Researcher: The target is a DUF6957 family protein from Moritella: MITEIKDWYIVDVYKDKLFEERIGKVLWGIVIHDEQGRFKTGDYVCTSRLLKISPEKREAYTRTGSSYLLHGSGERVGIAHDDLAIISMGVSPSELDCIKNGFD

The starting nanobody, numbered sequentially like the target, is: QVKLEESGGGLVQAGGSLRLSCAASGRTSSISAMGWFRQTPGKERELVAAISWSGGPTHYADSVKGRFTISRDNAKSTVYLQMNSLKPEDTAVYYCAAKLYYESFLYWGPGTQVTVSS

Folding the sequences together gives this model.
């Protein structure tokens, strides 16, 4: 099952606002196309925890088995765990005071 | 899955108050966040307020800050929206939404109409 997204963020989730211990990653982006029809074009998506992400190959996979294709450019940001619930309700990472990170 | 039911909507004069409630049933132990959205005809739903289910932060749209308060009662699996100093622009269908830890999509209630007369 593949969901295609644009304007995406790799979101590193940290234990707290000291940003010393990363506890997981999620993907946040704007849906272009969803094979299952659960999202409409233009909807946001905030994924469950990522298992693998490869920006070079334009793909990401969640621990629950969902696949994402990454269109265009994206950003990598860090948030505290407390803010994960907020972005999951549709607040974009750009609306939060996030730590900017580079790709590794 | 969860099922959401809103209550508390209605007609109120500008400057008045309403309190919305949304009770969740089903797999409520998996809820990670709940919130309120609203929609006027011809516009997309907009987030009004969100609350973390585990004691994290709240979030409010700029248009409602200082007037609306979101709260929760985990024992009753219920989220509330206290709406004070209501304005005609707050007229909309208000939808309760829930996010579960293991899913990427939101569960939605059927919505409740709030109408603020001038």
């Amino acid at each position: 099952m593949i969901t295609e997204i644009k304007d995406w963020y790799i979101v590193d989730v940290y234990k707290d606002k000291l940003f010393e211990e990363r506890i997981g990653k999620v993907l946040w982006g704007i849906v272009i196309h969803d094979e299952q029809g659960r999202f409409k074009t233009g909807d946001y998506v905030c994924t469950s925890r990522l298992l693998k992400i490869s920006p070079e190959k334009r793909e990401a996979y969640t621990r629950t088995g969902s696949s994402y294709l990454l269109h265009g450019s994206g950003e990598r940001v860090g948030i505290a765990h407390d803010d994960l619930a907020i972005i999951s309700m549709g607040v974009s990472p750009s609306e939060l005071d996030c730590i900017k990170n580079g790709f590794d | 899955q969860v099922k959401l039911e809103e209550s508390g909507g209605g007609l109120v004069q500008a400057g008045g108050s309403l309190r919305l409630s949304c009770a969740a049933s089903g797999r409520t132990s998996s809820i990670s966040a709940m919130g309120w959205f609203r929609q006027t005809p011809g516009k997309e739903r907009e987030l009004v307020a969100a609350i973390s289910w585990s004691g994290g932060p709240t979030h409010y749209a700029d248009s409602v800050k200082g007037r609306f308060t979101i709260s929760r009662d985990n024992a009753k699996s219920t989220v509330y929206l206290q709406m004070n100093s209501l304005k005609p622009e707050d007229t909309a269908v208000y939808y309760c939404a829930a996010k579960l830890y293991y899913e990427s999509f939101l569960y939605w209630g059927p919505g409740t109409q709030v109408t603020v007369s001038s």

Modeller: All structures and outcomes here come from computational prediction, with nothing measured in an assay.

Researcher: What happens with Ala50Thr + Lys99Leu + Leu106Lys in the binder?

Modeller: Ala50 in CDR2 and Leu106 in CDR3 rest against target Met89, while CDR3's Lys99 meets target Ser88. The variant scores far below the starting design, with no reliable placement on the target. Polar groups may suit methionine poorly, but no swap can be singled out.

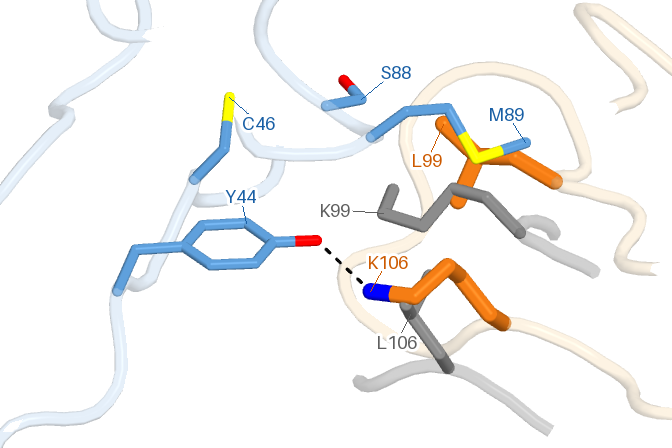
Leu106Lys and Lys99Leu near target Tyr44, Ser88 and Met89, with old side chains gray, new ones orange and target residues blue. Here and below, any dashes link polar atoms that lie close in one sampled model; the discussion ignores those that don't recur across predictions.

Researcher: And Ser32Gly + Ala33Leu + Leu106Ile?

Modeller: In CDR1, Ser32 grazes target Ala85, and Ala33 sits against Ala85 and Met89. Leu106 also meets Met89. Predicted affinity falls sharply and the binding mode becomes uncertain. Leucine might crowd the space alanine occupies, though the other swaps could matter as much.

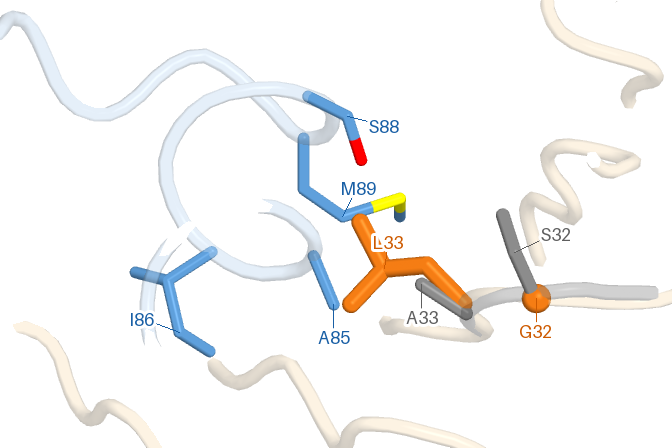
Ala33Leu and Ser32Gly overlaid on the earlier pose, near target Ala85 and Met89.

Researcher: What about Ser32Lys alone?

Modeller: This replaces the serine that just reaches target Ala85. It is predicted to be strongly deleterious, leaving no dependable pose. A charged amine probably fits badly beside a nonpolar patch.

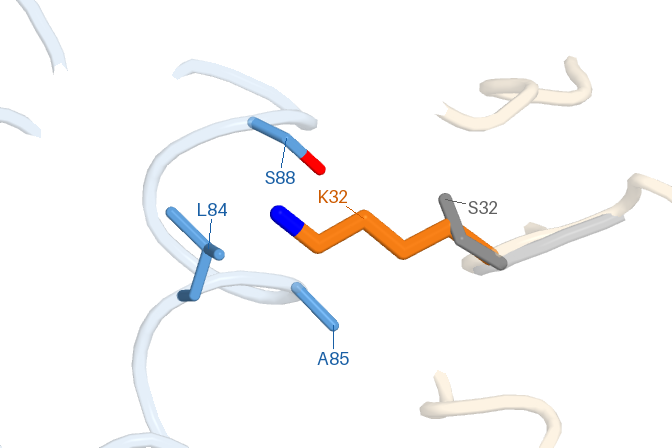
Ser32Lys overlaid on the earlier pose, near target Leu84, Ala85 and Ser88.

Researcher: How does Gly56Asn + Ser104Tyr fare?

Modeller: CDR2's Gly56 brushes target Asp82, and CDR3's Ser104 brushes target Phe39. The pair is predicted to bind much worse, without a settled orientation. Both swaps add bulk, but these faint contacts don't explain the loss.

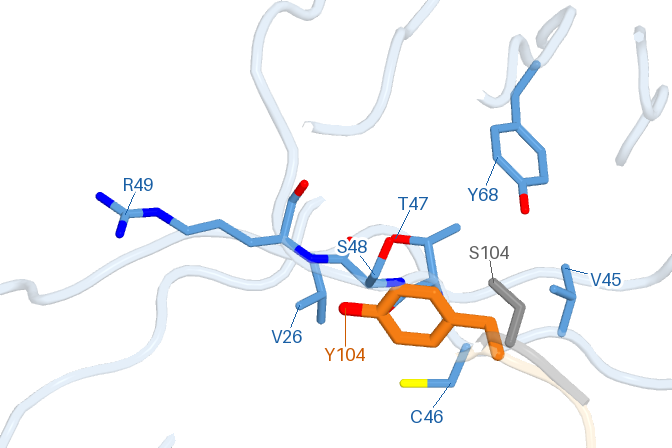
Ser104Tyr overlaid on the earlier pose, near target Cys46, Thr47, Ser48 and Arg49.

Researcher: What does Tyr102His do?

Modeller: Tyr102, in CDR3, has no consistent contact with the target in the starting design. The swap is predicted to diminish binding greatly, and the model cannot place the nanobody with confidence. The starting contacts offer no explanation.

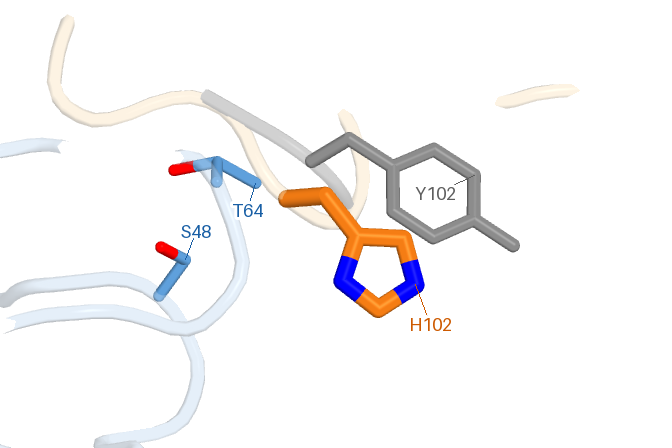
Tyr102His overlaid on the earlier pose, near target Ser48 and Thr64.

Researcher: And Gly56Arg?

Modeller: Gly56 lies at the edge of target Asp82. The variant scores below the starting design and has no trustworthy pose. Arginine could in principle pair with aspartate, but the loop may need glycine's backbone freedom.

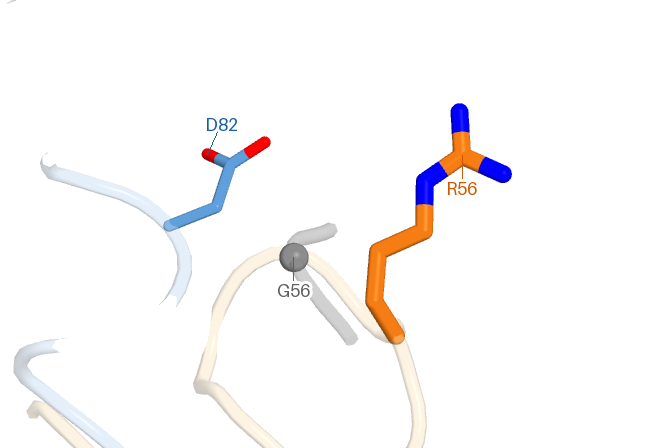
Gly56Arg overlaid on the earlier pose, near target Asp82.

Researcher: What comes of Pro57Ile?

Modeller: Pro57 in CDR2 lies against target Asp82 and Ile86. Predicted affinity drops steeply, and the docking is uncertain. Isoleucine may give up proline's rigidity while offering nothing polar to the nearby acid.

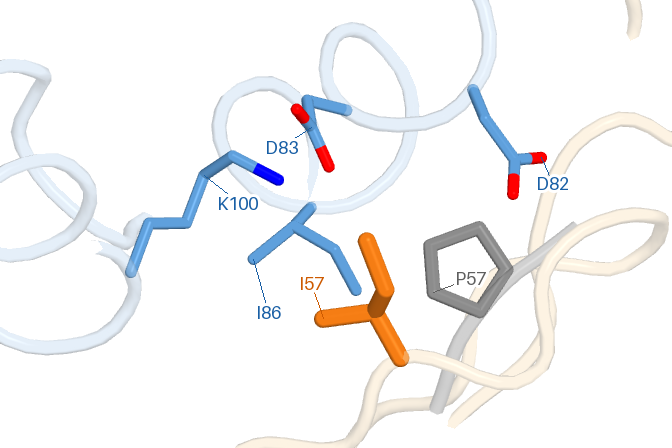
Pro57Ile near target Asp82, Asp83 and Ile86.

Researcher: How about Ala33Met + Gly35Phe + Lys99Tyr?

Modeller: Ala33 touches target Ala85 and Met89, Gly35 in CDR1 skims Met89, and Lys99 touches target Ser88. Together the swaps are predicted to be highly deleterious, and no convincing complex emerges. Their combined bulk may leave too little room for the target helix.

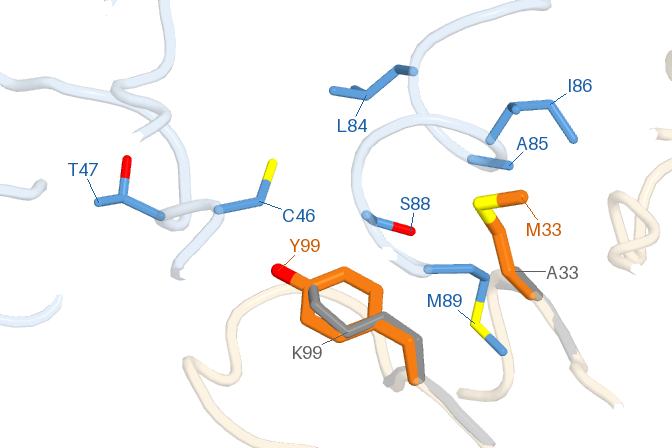
Ala33Met and Lys99Tyr overlaid on the earlier pose, near target Ala85, Ser88 and Met89.

Researcher: And Ala97Thr + Tyr102Asp?

Modeller: Ala97, at the base of CDR3, scarcely reaches target Met89, and Tyr102 has no regular partner. This scores far below the start, with its placement unresolved. As with histidine, losing the tyrosine may matter, but Ala97Thr confounds the comparison.

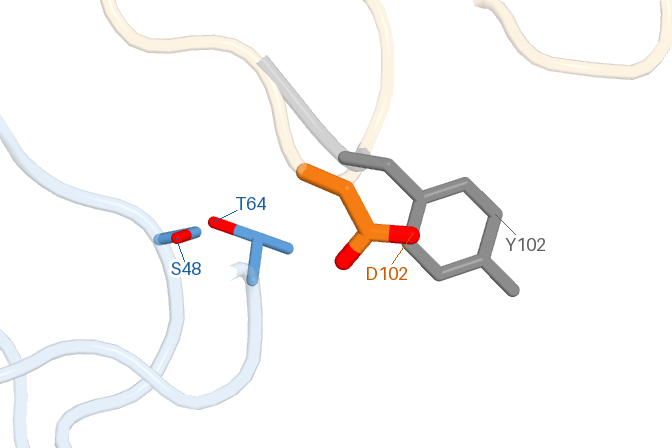
Tyr102Asp overlaid on the earlier pose, near target Ser48 and Thr64.

Researcher: What about Ser52Met + Gly56Asn + Lys99Gln?

Modeller: CDR2's Ser52 grazes target Ala85, Gly56 grazes target Asp82, and Lys99 leans on target Ser88. The variant is predicted to bind far worse and finds no reliable pose, so the cause is unclear. The starting sequence remains the best design so far.

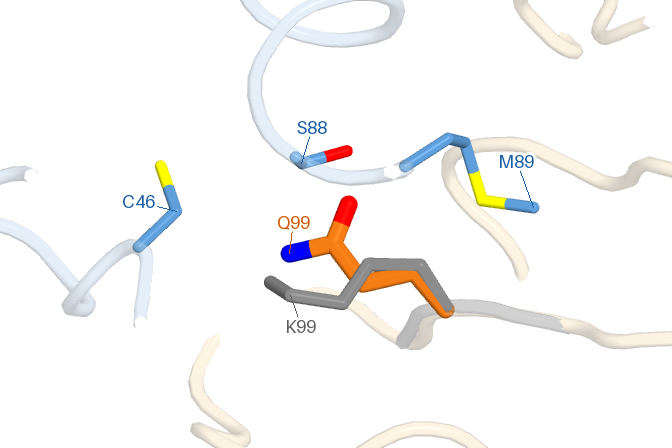
Lys99Gln overlaid on the earlier pose, near target Cys46, Ser88 and Met89.

Researcher: What does Ser32Leu do?

Modeller: Ser32 makes only its glancing contact with target Ala85. The swap is predicted to boost binding greatly, giving a new best design so far. Leu32 nestles against target Leu84 and Ala85, and binder Lys99 gains a hydrogen bond to the backbone of target Cys46. Leucine probably covers a nonpolar patch that serine is too small, and lysine too polar, to use.

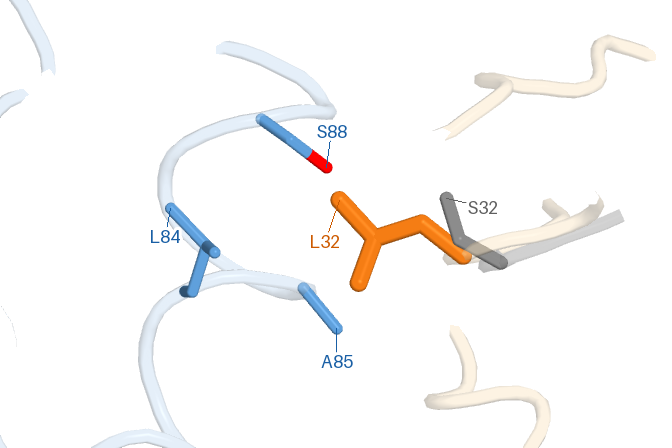
Ser32Leu near target Leu84, Ala85 and Ser88.

Researcher: With Leu32 kept, what about Tyr101Glu + Phe105Leu + Leu106Arg?

Modeller: All are in CDR3. Tyr101 now brushes target Ser48 and His81, Phe105 rests on target Arg38 and Phe39, and Leu106 lightly meets target Tyr44, Ser88 and Met89. Predicted affinity rises, so these swaps are carried forward. Glu101 hydrogen-bonds to His81, and Leu105 keeps phenylalanine's partners. Arg106 lies against Tyr44 and forms a salt bridge with target Asp43, while binder Ser104 gains contact with target Thr47. Trading weak contacts for matched polar ones plausibly helps, though each swap's share is unknown.

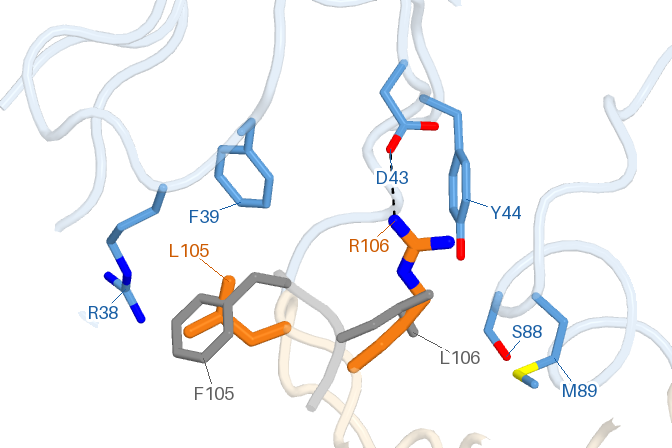
Phe105Leu and Leu106Arg near target Arg38, Phe39, Asp43 and Tyr44.

Researcher: And Ser52Trp + Ser54Thr + Gly55His on that design?

Modeller: These CDR2 residues all skim target Asp82, and Ser52 also skims Ala85 and Ile86. The variant scores far below the best design so far and lacks a credible pose. The enlarged loop may no longer fit around Asp82.

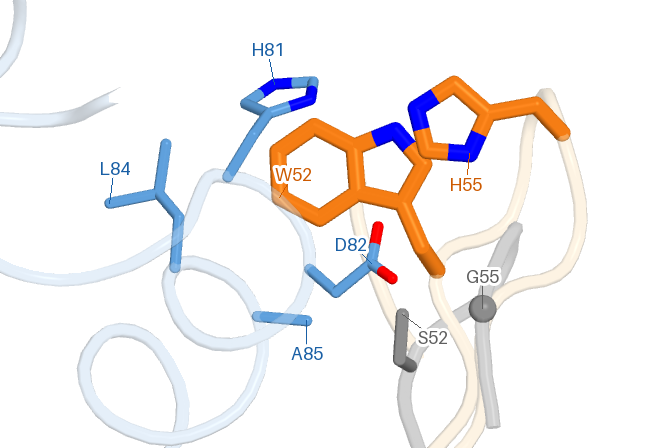
Ser52Trp and Gly55His near target His81, Asp82 and Ala85.

Researcher: How does Pro57Gln + Ala98Thr do?

Modeller: Pro57 still lies against target Asp82 and Ile86, while CDR3's Ala98 has no lasting target contact. The pair is predicted to be beneficial and joins the best design so far. Gln57 retains proline's contacts and adds hydrogen bonds to target Lys17 and Asp83. Binder Ser52 now sits against Asp82 and hydrogen-bonds to it, and Leu32 reaches target His81. Glutamine's amide can both donate and accept hydrogen bonds, which isoleucine cannot, so it is a plausible contributor. Thr98 stays off the target but could act through loop shape.

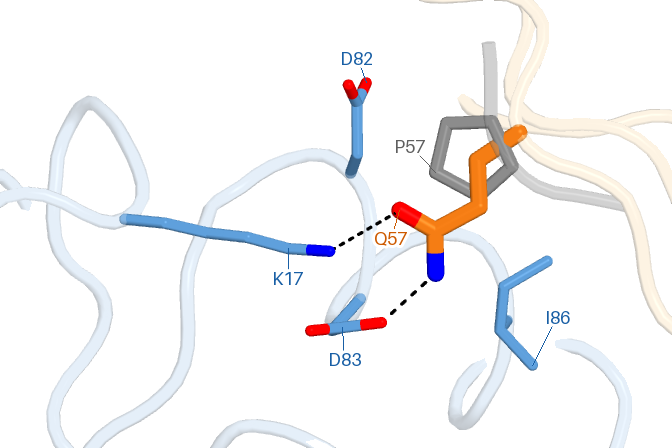
Pro57Gln near target Lys17, Asp82, Asp83 and Ile86.

Researcher: From there, what about Ser52Thr?

Modeller: Ser52 holds that hydrogen bond and close contact with target Asp82. Predicted affinity falls a long way, and the pose becomes unreliable. Threonine keeps the hydroxyl, so its extra methyl probably lacks room.

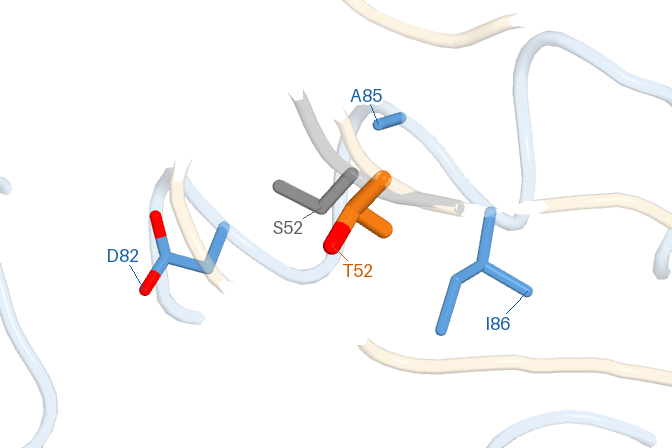
Ser52Thr near target Asp82, Ala85 and Ile86.

Researcher: And Ser52Asn?

Modeller: It replaces the same serine bonded to target Asp82, and is predicted to bind worse. Asn52 hydrogen-bonds to both the side chain and backbone of Asp82 and touches target Ala85. However, binder Gly55 loses its backbone hydrogen bond to Asp82, and Leu32 loses target His81. The larger side chain seems to make its bonds at its neighbours' expense.

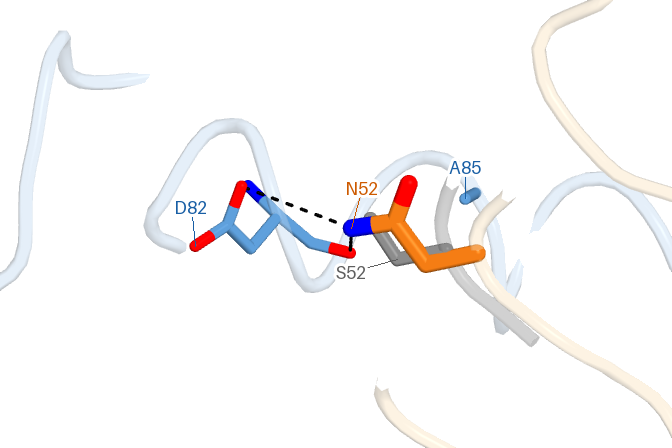
Ser52Asn near target Asp82 and Ala85.

Researcher: What happens with Leu32Tyr?

Modeller: Leu32 covers target His81, Leu84 and Ala85. The swap is predicted to diminish binding severely. Tyr32 keeps those partners and hydrogen-bonds to the side chain and backbone of His81, while binder His59 gains a bond to target Glu95. But CDR3 loses the hydrogen bonds from Lys99 to target Cys46 and from Glu101 to His81, along with the contact Tyr102 now makes with target Val26. The ring probably shifts the interface enough to loosen CDR3.

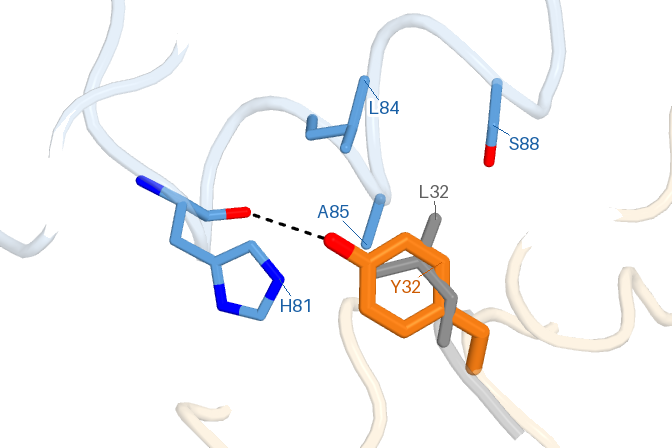
Leu32Tyr near target His81, Leu84, Ala85 and Ser88.

Researcher: And Ala50Glu + Tyr102Trp + Leu105Asn?

Modeller: Ala50 touches target Met89, and Leu105 touches target Phe39. Tyr102 sits among target Val26, Ser48, Arg49 and Leu84. This variant scores far below the best design so far, with no dependable placement. Polar groups facing Met89 and Phe39, or an oversized ring at 102, could each be responsible.

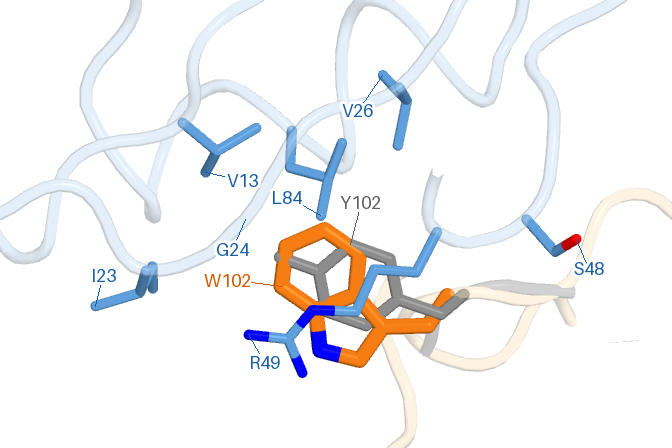
Tyr102Trp near target Val26, Ser48, Arg49 and Leu84.

Researcher: Which design is best overall?

Modeller: The one carrying Ser32Leu + Pro57Gln + Ala98Thr + Tyr101Glu + Phe105Leu + Leu106Arg. It has a confidently modelled interface and is predicted to bind far better than the start. Its sequence is: QVKLEESGGGLVQAGGSLRLSCAASGRTSSILAMGWFRQTPGKERELVAAISWSGGQTHYADSVKGRFTISRDNAKSTVYLQMNSLKPEDTAVYYCATKLEYESLRYWGPGTQVTVSS

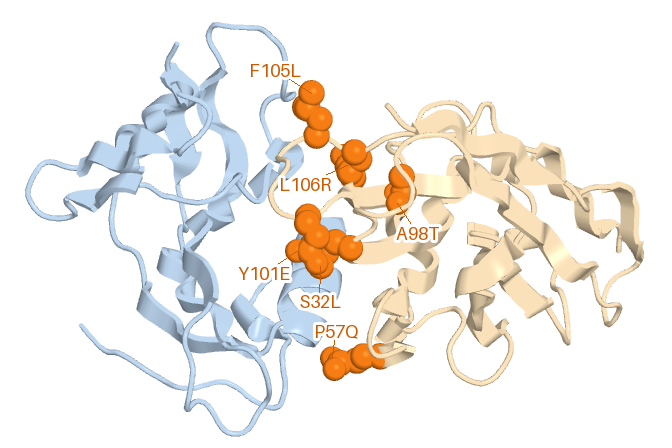
The final complex, with the target pale blue, the binder pale orange and side chains that differ from the start as orange spheres.

Researcher: What does this target want from a binder?

Modeller: The predictions favor a close fit along the target helix from His81 to Met89. At binder position 32 they prefer leucine, medium-sized and nonpolar, against His81, Leu84 and Ala85. Binder Ala33, Ala50 and framework Phe37 surround Met89, and His59 covers target Ile86 and Val91.

Target Asp82 suits a compact CDR2, with hydrogen bonds from Ser52, Ser54 and the Gly55 backbone. Beside them, Gln57 supplies an amide for target Lys17 and Asp83.

In CDR3, the favored design bonds Lys99 to the target's Cys46 backbone and Glu101 to His81, and sets Tyr102 against Val26, Ser48, Arg49 and Leu84. Leu105 meets target Phe39 and Arg106 meets target Tyr44, though the salt bridge to Asp43 does not persist in the final model. Framework Glu44 pairs with target Lys40.

The predictions disfavor lysine or tyrosine at binder position 32, even modest enlargement at 52, arginine at 56, isoleucine at 57 and histidine at 102. Changing Ala33 or Ala50 also looks risky, though the evidence comes only from combined swaps. Above all, they disfavor new hydrogen bonds that come at the cost of existing contacts.